Student: One target leucine, at the end of a helix, is touched by both CDR1 and CDR2 of the starting nanobody. It belongs to the HD domain of a probable nicotinate-nucleotide adenylyltransferase/Ap4A hydrolase from Mycoplasma pneumoniae.

The target is: RMQHCLRVGQLAKTLAVANKLDGKTAYTAGAYHDLAKQLPQAQLEKLAKVAGVNDYPSWKVLHSYAGAYILKHWYGLNNSAVFSAIWNHTVPPQKMSQLDMIIYLADKLEPM

The nanobody starts as: EVQLVESGGGLVQAGGSLRLSCVASGIISPGALLAWYRQPPGNERDWVATIRRGRTEYADSVKGRFTVSRDNAKNTLYLQMNSLEPEDTATYYCWDFTRNIWGQGTLVTVSS

Computed backbone of the complex, before any changes:
């Protein structure tokens, strides 16, 4: 899991730089996209509720919301692009930013 | 330096099939993230399909109907389109996401 996240971070950085986006921002979003993946279901549900998420297709997507929340509010990472990319990486919206798309694709295309 | 040229577009009746090709003028790296996008008349470009190192992802609207593939020996990316619907009418572009280069597009028109 750790190596997957680091590979996602590296691929995201490469794609971001090629597309004239900030590579550090992309690496951060990719490396931390699954930060909350190992939390128990009950804790993920509590964090999602605190983050304002009350409607979702499965508890298994909640780590995207919980991870974005934890980075911003517990670790003080105040980067809206990172927040958006991690928040949206499991249930993507109809319109994604270029960084959102980079993280979504990098996650799907990097082997575990 | 590297150019992408799409071909295979045309007029087809609903329910029909088409195969699009995207030929690269030079070597595309094995790690390149290659994609198909489409632009319906009067709309923005929408993502269709992506391939990297044999792994593929598809937009929900085309899953099960479209197949992306790559022939490295021919420097060619393919999009097999089956069960075409009028909503598939668009100019189709190939994109090397890793190098941020686009082809010129090929028009697909699906009549009812």

How do they meet?

Tutor: All structures and binding outcomes here are computational predictions, computed rather than measured. Numbering runs sequentially along each chain, without an antibody scheme. That leucine is Leu109, part of a hydrophobic helical surface with Leu11, Leu15, Met101, Ile102 and Leu105. The binder's Leu33, Trp47 and Phe97 lie against this surface, while its Arg52 and Glu44 form salt bridges with target Glu110 and Lys95, respectively.

Student: The starting sequence is our working design. What happens with valine in place of Leu33 and phenylalanine in place of Asn100? The CDR1 leucine rests on target Leu15 and Leu109, the CDR3 asparagine on target Asn19.

Tutor: The variant ranks lower and has no reliable docking. Valine may fall short, or phenylalanine may suit a polar neighbour poorly, but the effects cannot be separated.

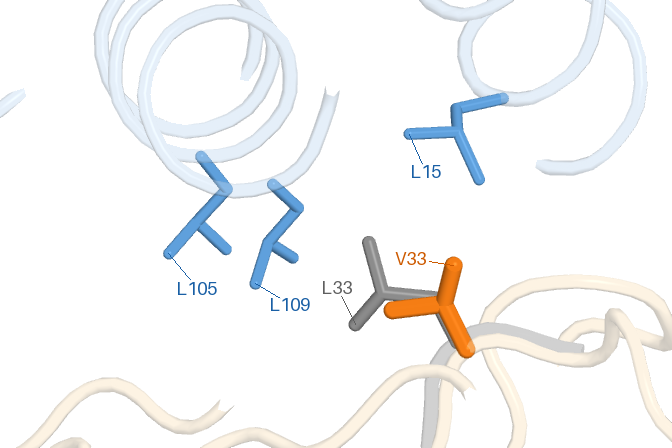
Valine in place of Leu33, overlaid on the earlier pose near target Leu15, Leu105 and Leu109, with the old side chain gray, the new orange and target residues blue. Dashes in these pictures mark polar contacts in a single prediction; the text goes by what most predictions agree on, which may be fewer bonds.

Student: And tyrosine in place of Glu57, with isoleucine in place of Phe97? Glu57, in CDR2, lies against target Lys108. Phe97, in CDR3, covers target Leu15, Asn19, Ile102 and Leu105, and its backbone hydrogen-bonds to Asn19.

Tutor: Computed binding goes down, and the pose is uncertain. Losing either the negative charge beside a lysine or the ring's broad coverage could be responsible.

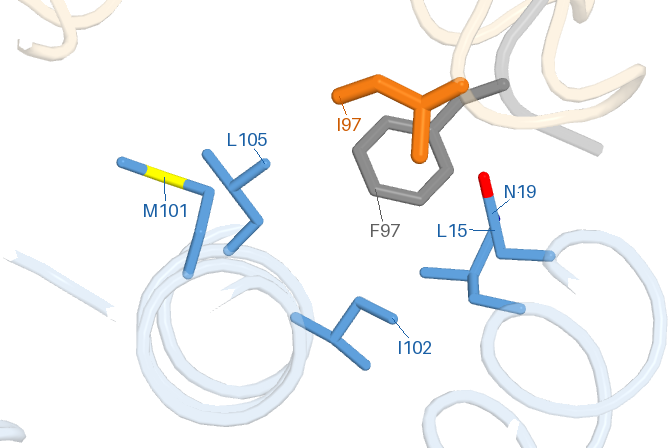
Isoleucine in place of Phe97, with target Leu15, Asn19, Met101, Ile102 and Leu105.

Student: What about glycine in place of Asn100, the neighbour of target Asn19?

Tutor: That is expected to hurt, and no dependable complex emerges. Glycine has no side chain to lay against Asn19, and it may also loosen CDR3.

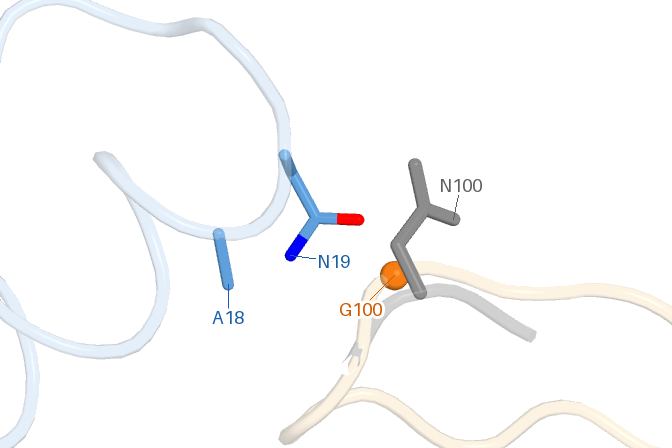
Glycine in place of Asn100, beside target Ala18 and Asn19.

Student: Arg55, in CDR2, hydrogen-bonds to the backbone of target Lys108 and Leu109 and leans on Leu109. How does glutamate in place of Arg55 fare?

Tutor: The modelled interaction gets weaker, leaving the placement in doubt. A helix end exposes carbonyl oxygens that welcome a positive hydrogen-bond donor. Glutamate cannot donate, and nearby target Glu110 may repel it.

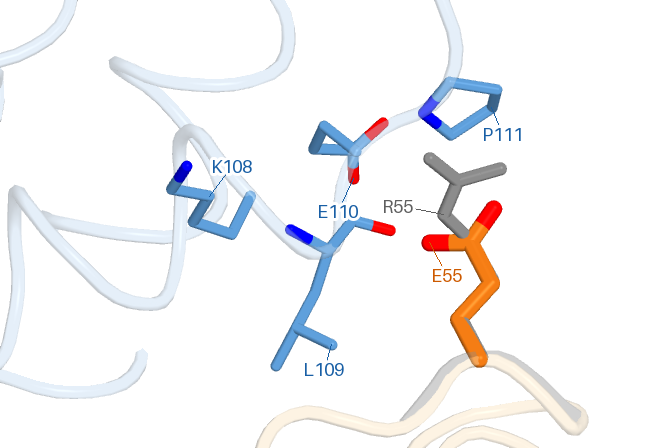
Glutamate in place of Arg55, overlaid on the earlier pose near target Lys108, Leu109, Glu110 and Pro111.

Student: Take valine in place of Phe97, whose ring spans target Leu15, Asn19, Ile102 and Leu105.

Tutor: It ranks lower, without a trustworthy pose. Valine is hydrophobic, but it is short and branches next to the backbone, so it probably cannot reach across that surface.

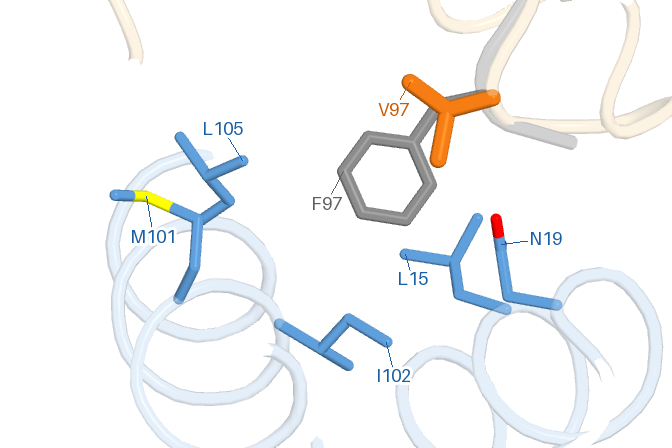
Valine in place of Phe97, facing target Leu15, Asn19, Met101, Ile102 and Leu105.

Student: What of isoleucine in place of Leu33, against target Leu15 and Leu109?

Tutor: The change is predicted to be damaging, and the docking is unresolved. The two side chains are isomers, which suggests that shape matters here, including where the chain branches.

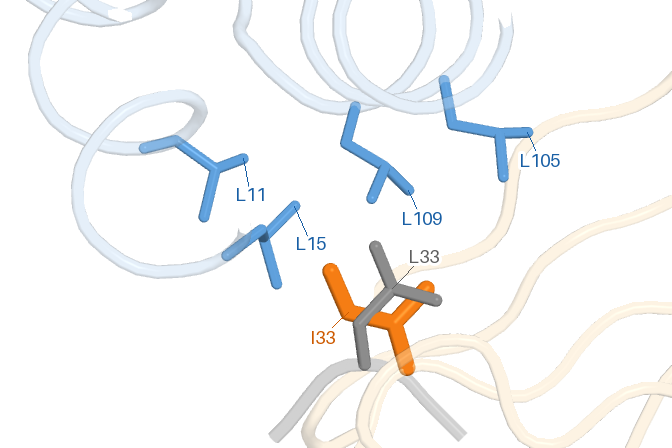
Isoleucine in place of Leu33, among target Leu11, Leu15, Leu105 and Leu109.

Student: Thr50, in CDR2, only grazes target Leu105 and Leu109. What does glycine in place of Thr50 do?

Tutor: Computed binding goes up, and this becomes the working design. Gly50 itself just brushes Leu109, and the gains lie elsewhere. Binder Leu33 now reaches target Leu105, Arg55 meets target Pro111, and Glu57 hydrogen-bonds to target Tyr104. Removing the threonine side chain may let its neighbours settle closer to the helix.

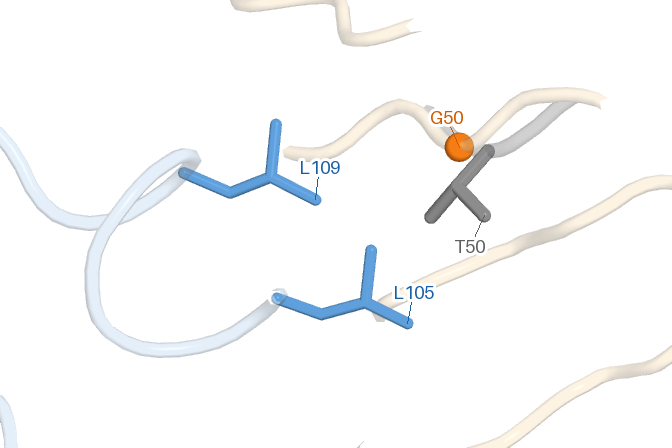
Glycine in place of Thr50, opposite target Leu105 and Leu109.

Student: With Gly50 carried forward, how about aspartate in place of Asn100, beside target Asn19?

Tutor: It ranks far lower, with no convincing pose. Aspartate keeps the size but trades a hydrogen-bond donor for a negative charge, which may be costly to shield from water here.

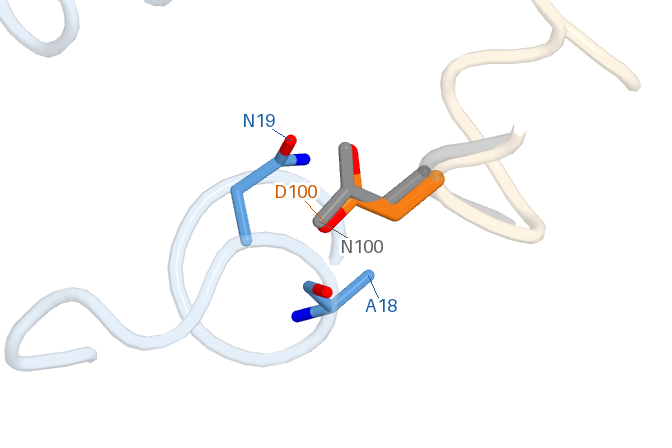
Aspartate in place of Asn100, overlaid on the earlier pose near target Ala18 and Asn19.

Student: Leu33 now touches target Leu15, Leu105 and Leu109. Suppose we put tyrosine in place of Leu33.

Tutor: The modelled interaction gets much weaker, and the arrangement is unclear. A rigid ring with a hydroxyl probably fits badly among those leucines. Together with isoleucine, this points to a space particular about shape.

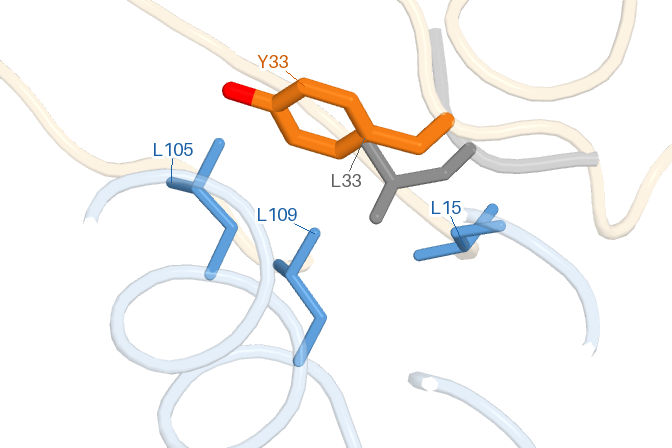
Tyrosine in place of Leu33, among target Leu15, Leu105 and Leu109.

Student: And aspartate in place of Thr98, a CDR3 residue in faint contact with target Leu15 and Ala18?

Tutor: That is expected to hurt badly, and the binder finds no clear seat. Those nonpolar neighbours offer a carboxylate no partner, a likely penalty even where the original contact is light.

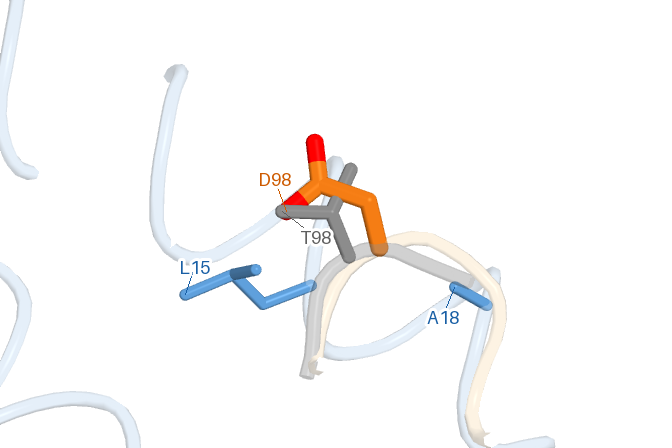
Aspartate in place of Thr98, overlaid on the earlier pose near target Leu15 and Ala18.

Student: What about tyrosine in place of Leu33 together with valine in place of Ile51? The leucine meets target Leu15, Leu105 and Leu109, while Ile51, in CDR2, skims Leu109.

Tutor: Computed binding falls steeply, with no reliable model of the complex. Tyrosine alone has a similar predicted effect, so valine offers no evident rescue, and its own contribution is unknown.

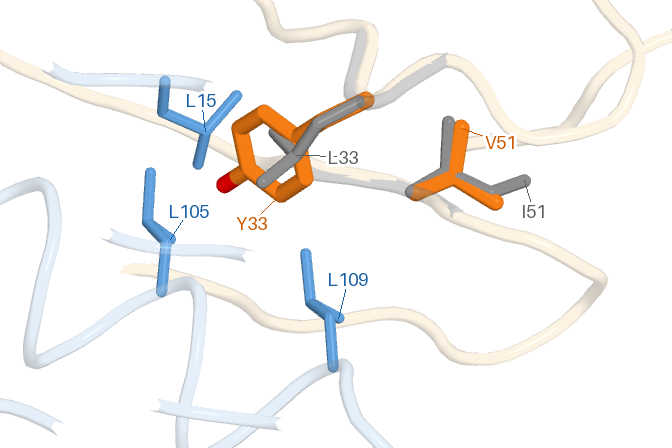
Tyrosine in place of Leu33 and valine in place of Ile51, overlaid on the earlier pose near target Leu15, Leu105 and Leu109.

Student: Gly50 hardly meets target Leu109. How does tyrosine in place of Gly50 compare?

Tutor: It is predicted to be severely damaging, and its pose is doubtful. If threonine already holds the surfaces apart, a large ring would plausibly obstruct them further.

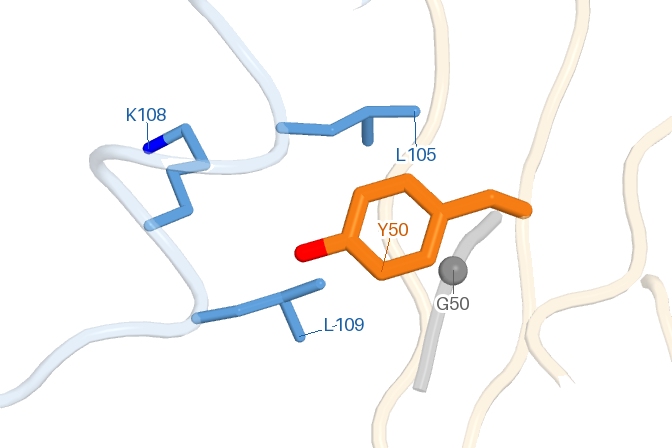
Tyrosine in place of Gly50, opposite target Leu105, Lys108 and Leu109.

Student: Consider leucine in place of Ile51, which has that glancing contact with target Leu109.

Tutor: The variant ranks lower. Leu51 touches Leu109 just as lightly, so the contacts don't explain the result. The cause might be packing within the nanobody.

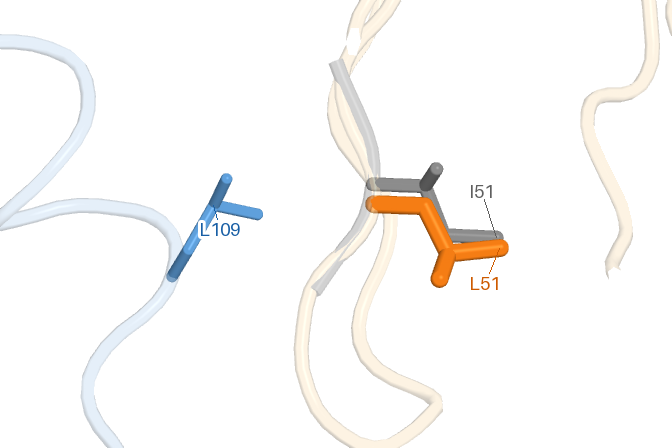
Leucine in place of Ile51, near target Leu109.

Student: In the working design, Phe97 covers target Leu15, Asn19, Met101, Ile102 and Leu105, with its backbone bond to Asn19. What follows from asparagine in place of Phe97?

Tutor: Computed binding drops sharply, and no credible docking remains. A short polar amide is probably a poor cover for this mostly hydrophobic patch, even though its backbone could in principle make the same bond.

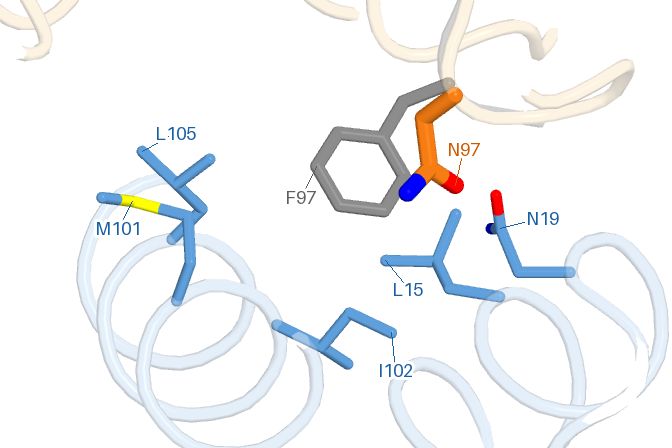
Asparagine in place of Phe97, facing target Leu15, Asn19, Met101, Ile102 and Leu105.

Student: Arg55 now hydrogen-bonds to the backbone of target Lys108 and rests on Leu109 and Pro111. What about asparagine in place of Arg55?

Tutor: The modelled interaction gets weaker. Asn55 still touches Leu109 and bonds to its backbone, but the Lys108 bond and Pro111 contact are gone, as is the bond from binder Glu57 to target Tyr104. Arginine's length and positive charge seem to matter, since both asparagine and glutamate lack them.

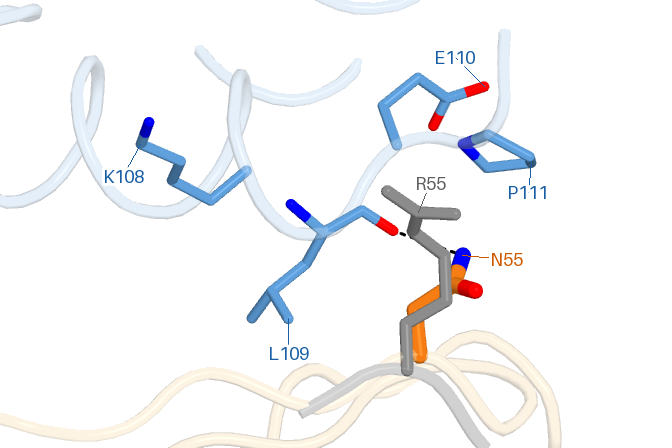
Asparagine in place of Arg55, beside target Lys108, Leu109, Glu110 and Pro111.

Student: And methionine in place of both Gly50 and Arg55? The glycine brushes target Leu109, and the arginine engages Lys108, Leu109 and Pro111.

Tutor: The pair ranks far lower, with an unsettled pose. Crowding at position 50 and loss of the positive donor at 55 both fit earlier variants, but neither is isolated here.

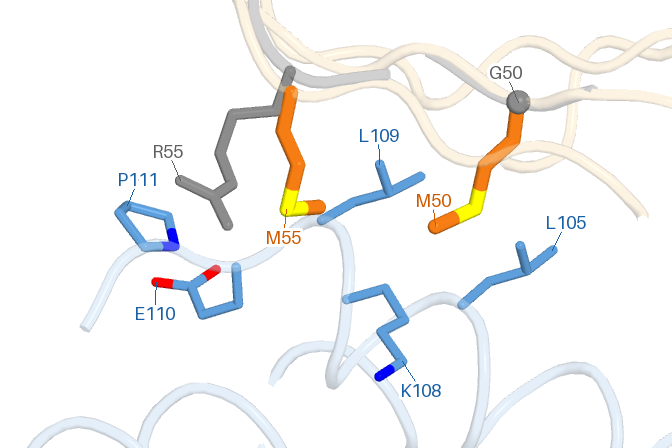
Methionine in place of Gly50 and Arg55, overlaid on the earlier pose near target Leu105, Lys108, Leu109, Glu110 and Pro111.

Student: What happens with phenylalanine in place of Trp95 and methionine in place of Phe97? Trp95, in CDR3, grazes target Asn19 and Gln98. Phe97 bonds to Asn19 and covers it along with Leu15, Met101, Ile102 and Leu105.

Tutor: This is predicted to be strongly advantageous, and it becomes the working design. Phe95 only brushes Asn19. Met97 keeps Leu15, Leu105 and the backbone bond to Asn19, but gives up the other packing, so the contacts alone don't explain the gain. Long, flexible methionine may fit the leucines better, or the smaller ring at 95 may relieve crowding. Neither change can take the credit alone.

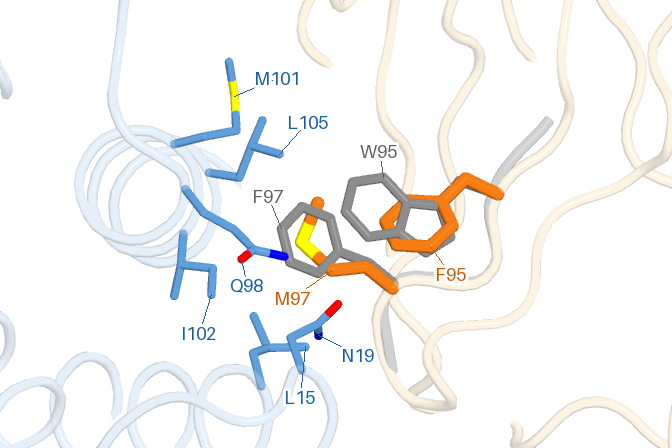
Phenylalanine in place of Trp95 and methionine in place of Phe97, with target Leu15, Asn19, Gln98, Met101, Ile102 and Leu105.

Student: Keeping those, consider isoleucine in place of Arg52 and phenylalanine in place of Glu57. Arg52, in CDR2, lies on target Leu11 and Leu109 and forms a salt bridge with Glu110. Glu57 hydrogen-bonds to target Tyr104 and lies against it and Lys108.

Tutor: The modelled interaction becomes far weaker, and the placement cannot be trusted. Neither new side chain can make those polar links, which probably matters, though the blame cannot be divided.

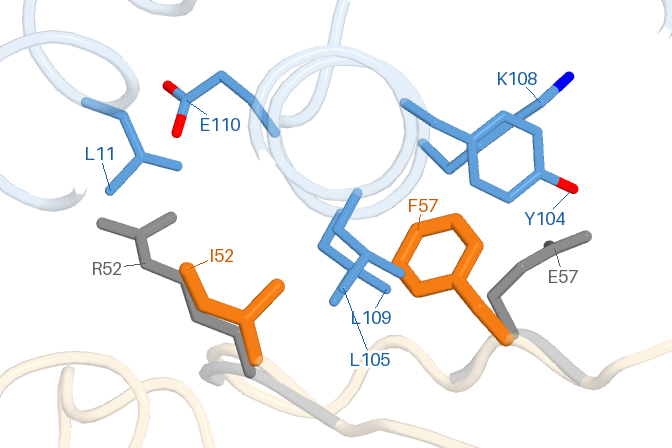
Isoleucine in place of Arg52 and phenylalanine in place of Glu57, overlaid on the earlier pose near target Leu11, Tyr104, Lys108 and Glu110.

Student: What about just tyrosine in place of Glu57, the partner of target Tyr104 and Lys108?

Tutor: It is expected to hurt greatly, with no well-defined pose. Tyrosine can hydrogen-bond, but it is bulky and neutral. Glutamate likely suits the spot by accepting a bond from Tyr104 while offsetting the charge of Lys108.

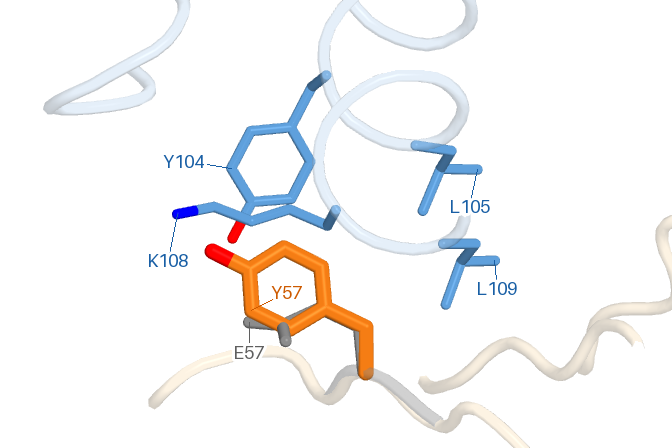
Tyrosine in place of Glu57, overlaid on the earlier pose near target Tyr104, Leu105, Lys108 and Leu109.

Student: Which design comes out best overall?

Tutor: The one carrying Gly50, Phe95 and Met97. It ranks far higher than the start, and its interface is modelled with confidence.

Its sequence is: EVQLVESGGGLVQAGGSLRLSCVASGIISPGALLAWYRQPPGNERDWVAGIRRGRTEYADSVKGRFTVSRDNAKNTLYLQMNSLEPEDTATYYCFDMTRNIWGQGTLVTVSS

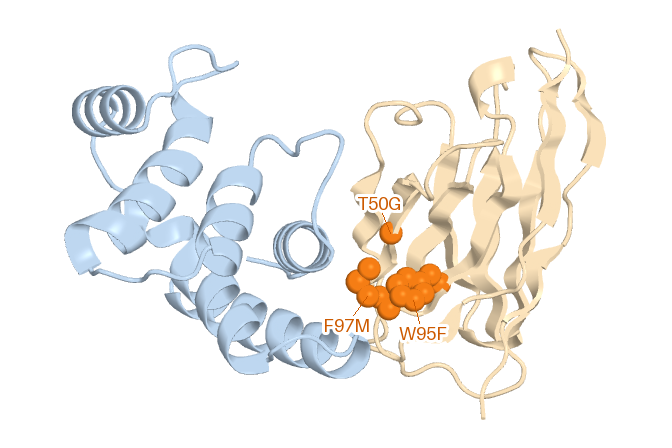
The final complex, with the target pale blue, the binder pale orange and side chains that differ from the start as orange spheres.

Student: So what does this target want from a binder?

Tutor: The predictions favor well-fitted hydrophobic side chains on its leucine-rich surface. Binder Leu33 covers target Leu15, Leu105 and Leu109. Met97, paired with Phe95, lies on Leu15 and Leu105 while its backbone bonds to target Asn19. Framework Trp47, never varied, rests on target Met101, Tyr104 and Leu105. Position 50 does best as glycine, apparently leaving room for a close approach.

Around that core, they favor matched polar residues: Arg52 for target Glu110, Glu57 for target Tyr104 and Lys108, and neutral Asn100 beside target Asn19. Long Arg55 lies along target Leu109 and Pro111, although its backbone bonds are absent from the final model.

They argue against bulk at binder position 50, tyrosine at 33 or 57, short side chains at 97, glycine at 100, and negative charge at 55, 98 or 100. Even exchanging leucine and isoleucine at 33 or 51 is predicted to weaken binding.